Replacements in a minibinder directed at a viral resolvase

The target was a viral resolvase with the sequence: MIWELHTMLESKIEKDSVAEAKKYGWFSFKVVSPNFRGAPDRAFIKDGMTVYIEYKQLGKKPTPLQSKVHQIFLDHGVTVHIATSVNETMEILNNEVN

The starting binder had the sequence: SAEATIEEILVLLRKLVDLGAERRSAREFHGPDPRIARAFFKLKRRIIRMVNRALRRYRDDPEAVKLLRMAMKIANDTQ

Predicted structure:
Amino acid sequence: MIWELHTMLESKIEKDSVAEAKKYGWFSFKVVSPNFRGAPDRAFIKDGMTVYIEYKQLGKKPTPLQSKVHQIFLDHGVTVHIATSVNETMEILNNEVN
Amino acid sequence: SAEATIEEILVLLRKLVDLGAERRSAREFHGPDPRIARAFFKLKRRIIRMVNRALRRYRDDPEAVKLLRMAMKIANDTQ
Repeated sequence: MIWELHTMLESKIEKDSVAEAKKYGWFSFKVVSPNFRGAPDRAFIKDGMTVYIEYKQLGKKPTPLQSKVHQIFLDHGVTVHIATSVNETMEILNNEVN
Repeated sequence: SAEATIEEILVLLRKLVDLGAERRSAREFHGPDPRIARAFFKLKRRIIRMVNRALRRYRDDPEAVKLLRMAMKIANDTQ
């Protein structure tokens, strides 16, 4: 049951982040690729910018597969950000605008 | 925020589970330890108080309430 509570909290953080970002004009969608595992959780789009965010509970690291995919993104000049809270999401997104 | 509160409760719930295992181990292999038992029930009460306070504070957030009710069940069921 603790594992389920963890999963539900992570999902709530992502959901609340999407709602908050929408207030500031960000469109977003969940990245789903059946043949590409380890993809970032969400893509946020505004004014020609695309920001990829992976959601983790505090103190958790990306899986080895996620880390490999994040490095592939970085090799192509794209940073996948890690967020553990709604506030952290908004900090990431605000830095892209400024 | 509700998320930060639930995250804190989760940390304490993990500690409660670990302390429960330590308490059961002591009873089985070393004899009952009243200090471990006291610490276990003190932590359980603290968690229950935190969850009840959060349920009142975040009553208008249905997702938070659902998570907090699950946290309450875990706290009550942990032995």

All structures and effects reported here came from computational prediction, not from measurement.

Trial 1 evaluated L10R, R14Y and I74A together. This binder was predicted to bind far more weakly than the starting design. Originally, binder L10 lay against target L5 and H6, R14 hydrogen-bonded to target H6, and I74 covered target M1, I2 and L5. The variant could not be placed reliably. Lost hydrophobic contact was a plausible cause, though no replacement was isolated.

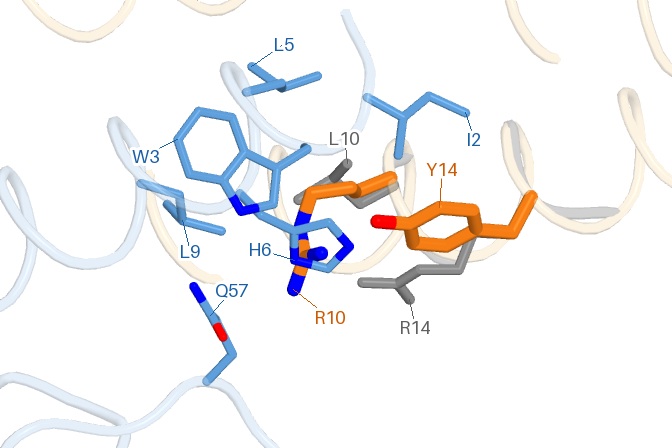
L10R and R14Y overlaid on the earlier pose near target L5 and H6, with old side chains gray, new ones orange and target residues blue. In every panel, a dashed line is a polar contact in that particular model; a bond that most other predictions lack is treated as absent in the text.

In trial 2, judged against the starting design, E7W, K66Y and L67F conferred greatly diminished predicted binding. Binder E7 had touched target L9 and hydrogen-bonded to the backbone of target L58, while K66 and L67 met the target helix around M8. No dependable complex emerged, perhaps because the aromatic rings crowded the interface.

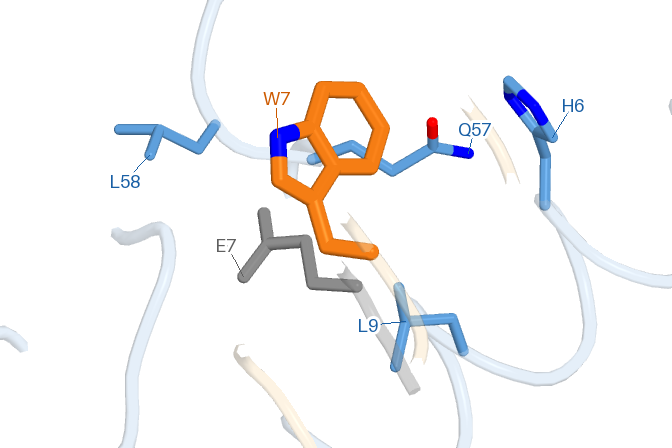
E7W near target L9, Q57 and L58.

If E7D alone went ahead, as in trial 3, the starting design was expected to remain by far the better binder. Aspartate kept the charge but shortened the side chain, possibly leaving a carboxylate beside hydrophobic target L9 and out of reach of the L58 backbone. The modelled pose was too uncertain to confirm this.

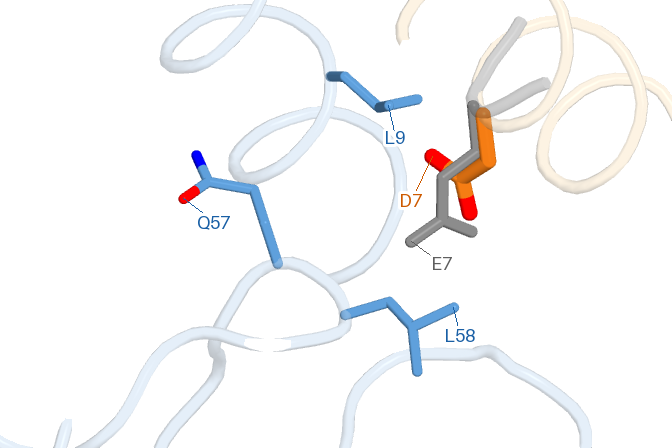
E7D overlaid on the earlier pose near target L9, Q57 and L58.

Trial 4 considered R14I, which worsened predicted binding. Isoleucine touched target I2 but could not form the hydrogen bond that arginine had made to target H6, suggesting that a long polar side chain suited this position on the binder's first helix.

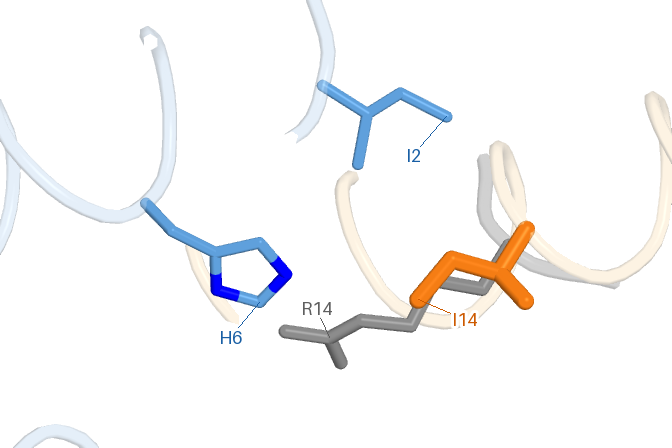
R14I near target I2 and H6.

With I6V in trial 5, predicted binding held about steady. The smaller valine still rested against target L9, so the extra carbon of isoleucine seemed to matter little. The starting design was retained.

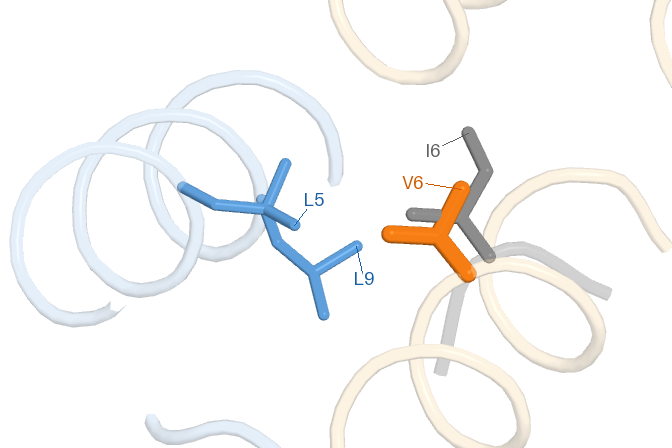
I6V near target L5 and L9.

Trial 6 evaluated L67W. This binder was predicted to bind far more weakly than the starting design. Leucine, on the binder's third helix, had nestled among target L5, M8, L9 and K12. Tryptophan yielded no trustworthy pose and was probably too bulky for that site.

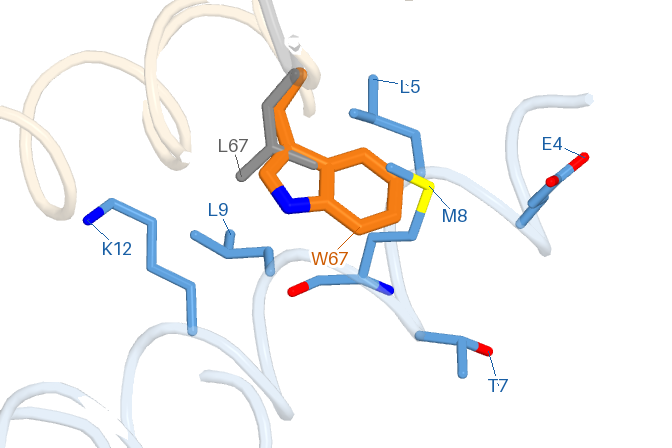
L67W overlaid on the earlier pose near target L5, M8, L9 and K12.

In trial 7, E7D, V17A and K73R conferred much poorer predicted binding than the starting design. Binder V17 had only grazed target I2, and K73 had touched target M1. The pose was again unresolved. E7D had done comparable harm alone, so little could be learned about its companions.

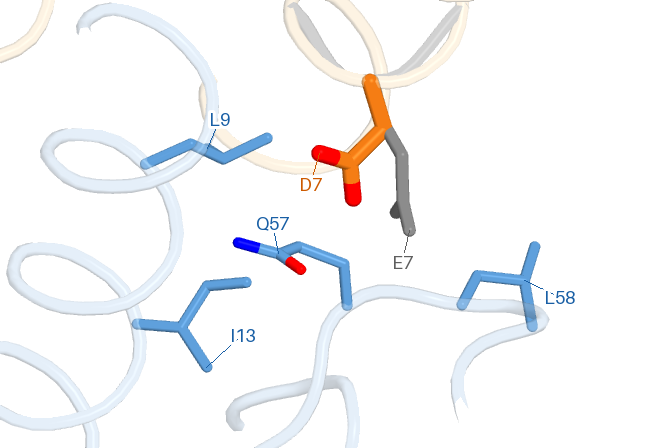
E7D overlaid on the earlier pose near target L9, I13, Q57 and L58.

If E63D, A64W and L67M went ahead together, as in trial 8, the starting design was expected to be outperformed. Binder D63 kept the salt bridge to target K15 and added one to K12, although it lay near the like-charged target D16. W64 reached target L9 and K12, where alanine had made scant contact, and M67 kept the leucine's neighbours. Binder E3 lost its contact with target L9 and its salt bridge to K12. The gain could not be assigned to one replacement, and the variant became the best design so far.

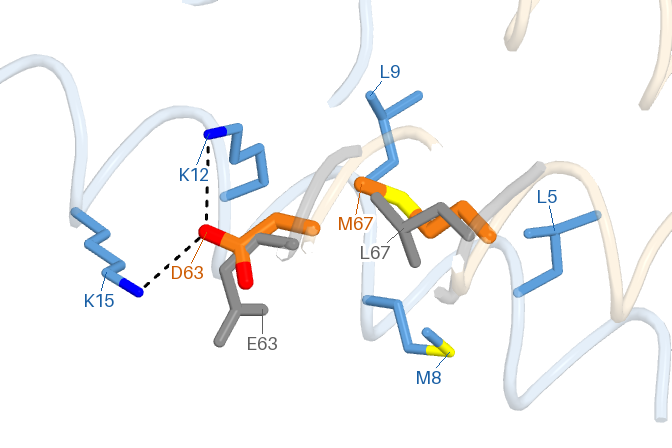
L67M and E63D near target L5, M8, L9, K12 and K15.

Trial 9 considered D63L, which lowered predicted binding relative to the best design so far. Leucine still touched target K12 and K15 but formed no salt bridges, indicating that these lysines probably favored an acidic partner.

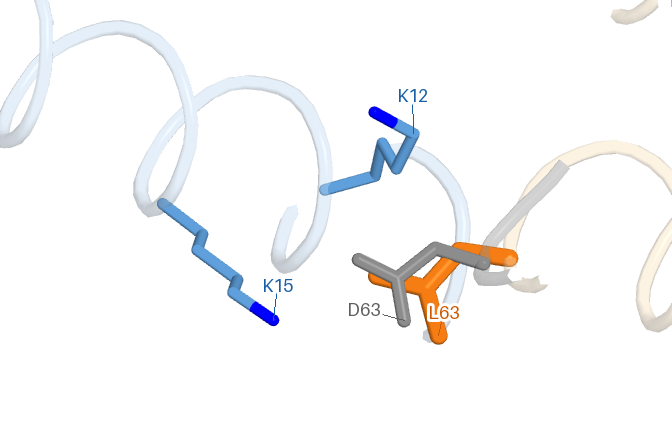
D63L near target K12 and K15.

With V11E in trial 10, predicted binding was essentially unchanged. Neither valine nor glutamate at this first-helix position made a lasting contact with the target, and the replacement was not kept.

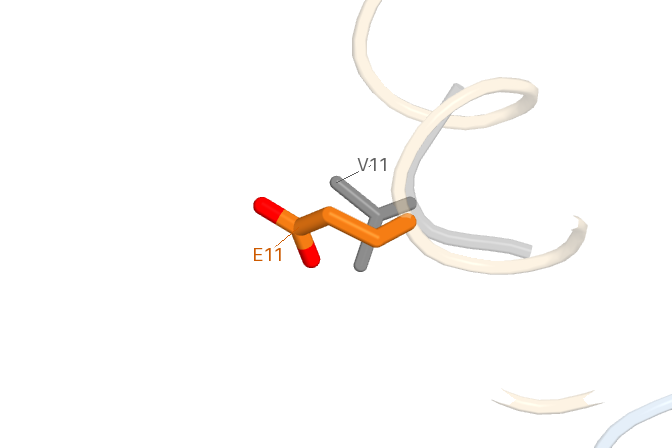
V11E, with no target residue close enough to be drawn.

Trial 11 evaluated L10M. This binder was predicted to bind about as strongly as the best design so far. Methionine, a similarly sized hydrophobic residue, preserved the contacts with target L5 and H6, and binder E3 regained contact with target L9. Leucine was retained.

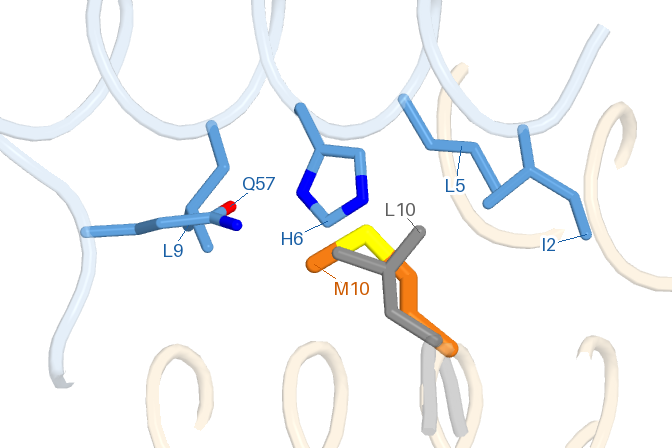
L10M near target L5, H6 and L9.

In trial 12, judged against the best design so far, M67L conferred no clear change in predicted binding. Leucine still met target L5, M8 and L9, though not K12. Methionine stayed, but the reversion suggested that the gain in trial 8 came mainly from E63D, A64W or both.

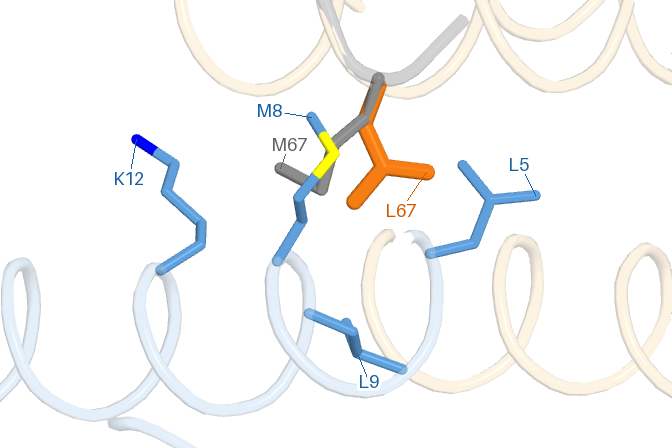
M67L near target L5, M8, L9 and K12.

If E7G went ahead, as in trial 13, the best design so far was expected to be surpassed. Glutamate had contacted target L9, Q57 and L58 and hydrogen-bonded to the L58 backbone. Glycine only brushed L9 and Q57, while binder E3 gained contact with target S85. These contacts did not readily explain the gain. Removing the side chain may have let the helix settle closer, without the poorly placed charge suspected for aspartate. E7G was carried forward.

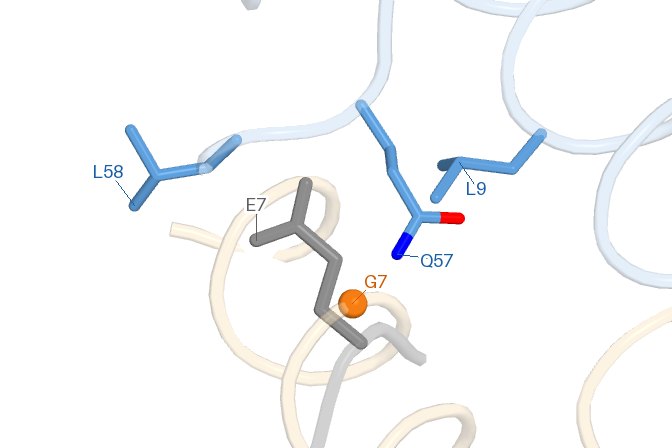
E7G near target L9, Q57 and L58.

Trial 14 considered L10M, D61N and M70Y, which together sharply worsened predicted binding. Binder M10 touched target L5, H6 and L9, and Y70 added hydrogen bonds to target E4 and the M1 backbone. However, N61, in a binder loop, gave up the salt bridge to target K12, and binder E3 left target S85. Since L10M had earlier been neutral, the lost charge or the bulkier tyrosine was the likelier cause.

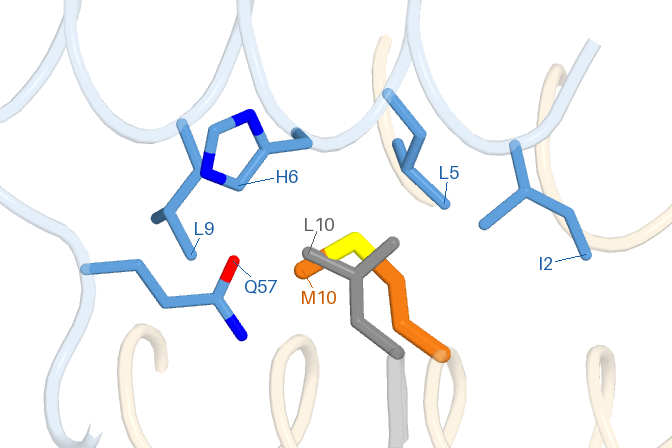
L10M near target L5, H6 and L9.

With M67E in trial 15, predicted binding weakened. Glutamate still touched target L5, M8 and L9 and hydrogen-bonded to the L9 backbone, but it lost target K12, and binder R14 lost target I2. Burying a charge among hydrophobic side chains probably cost more than the hydrogen bond returned.

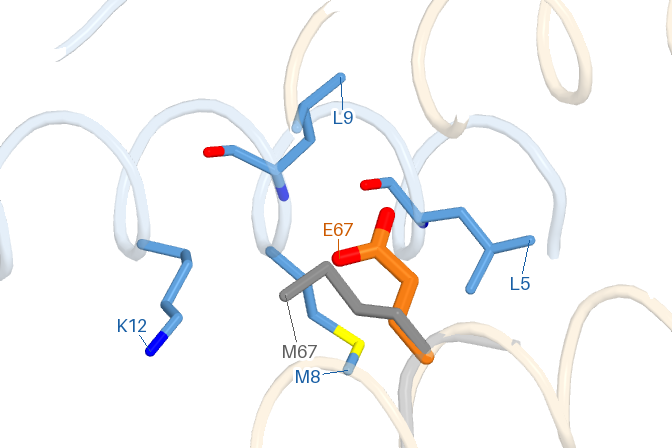
M67E near target L5, M8, L9 and K12.

Trial 16 evaluated E3R, D60G and M67L. This binder was predicted to bind more weakly than the best design so far. Binder R3 kept the contacts with target I13 and S85 and added a hydrogen bond to the backbone of target T84. L67 matched the methionine's contacts, and binder position 60 engaged the target neither before nor after. The contacts left the decline unexplained.

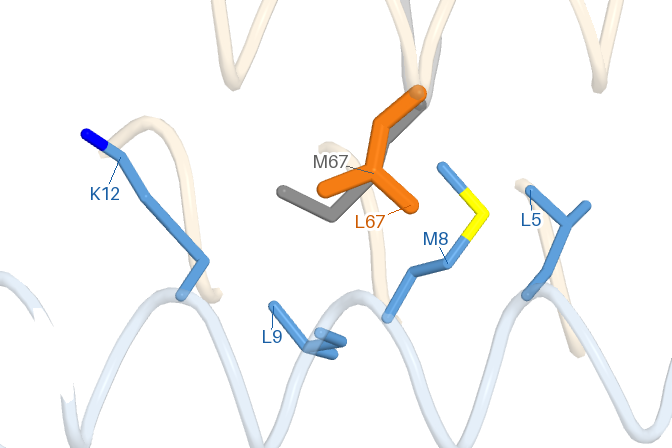
M67L near target L5, M8, L9 and K12.

In trial 17, judged against the best design so far, V11E conferred improved predicted binding. Where valine had no stable partner, glutamate now hydrogen-bonded to target Q57 and formed a salt bridge with target K60. Binder E3 also gained a hydrogen bond to the backbone of target V86. The same replacement had been neutral in trial 10, before E7G, so glycine a helical turn away may have brought this target loop within reach. V11E was kept.

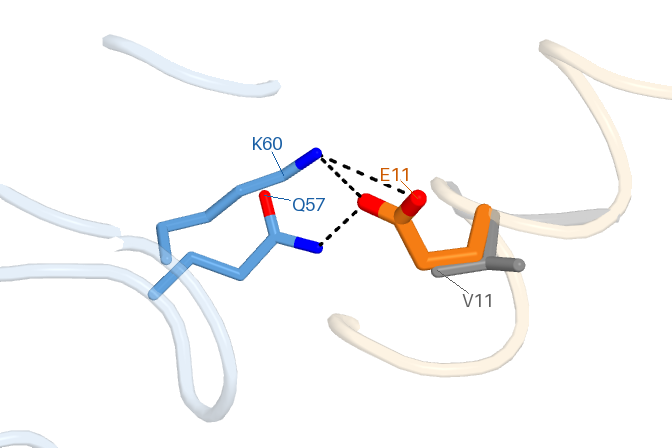
V11E near target Q57 and K60.

If L13F went ahead, as in trial 18, the best design so far was expected to remain the better binder. Phenylalanine added target L5 to the leucine's contact with I2, and binder I6 and I74 also met L5. However, binder E3 lost target S85 and V86, and L10 lost target L9, suggesting that the ring shifted the first helix.

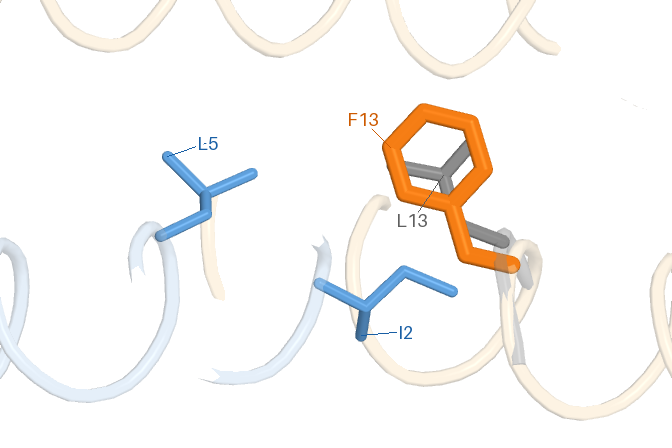
L13F near target I2 and L5.

The best design overall came from trial 17, carried E7G, V11E, E63D, A64W and L67M, and was predicted to bind far better than the starting design. Its sequence was: SAEATIGEILELLRKLVDLGAERRSAREFHGPDPRIARAFFKLKRRIIRMVNRALRRYRDDPDWVKMLRMAMKIANDTQ

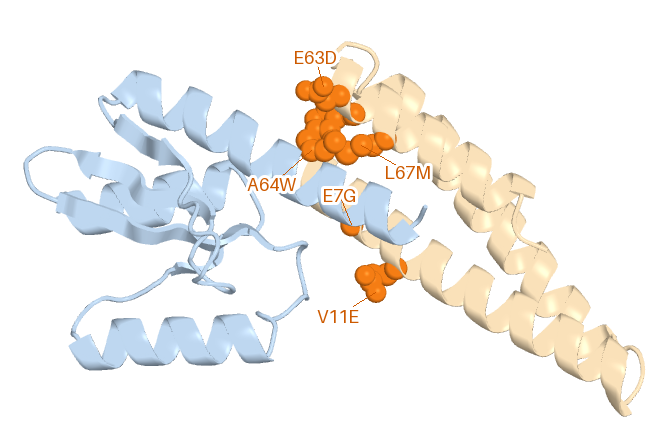
The final complex, with the target pale blue, the binder pale orange and side chains that differ from the start as orange spheres.

Overall, the predictions favored hydrophobic coverage of target I2, L5, M8 and L9 by the binder's first and third helices. Leucine or methionine served at binder positions 10 and 67, isoleucine or valine at 6, and leucine at 13, supported by M70 and I74. Tryptophan was accommodated at 64, although its contribution was never isolated.

Around this patch, the predictions favored acidic residues facing target lysines: binder D63 toward K12 and K15, probably D61 toward K12, and E11 toward K60 and Q57. E11 helped only once position 7 was glycine, whose backbone hydrogen-bonded to target Q57 in the final model, as did the side chain of binder R14. The choices to avoid were aspartate at 7, tryptophan or glutamate at 67, phenylalanine at 13, and hydrophobic replacements for R14 or D63. Added contacts did not ensure better predicted binding, particularly when others were lost elsewhere.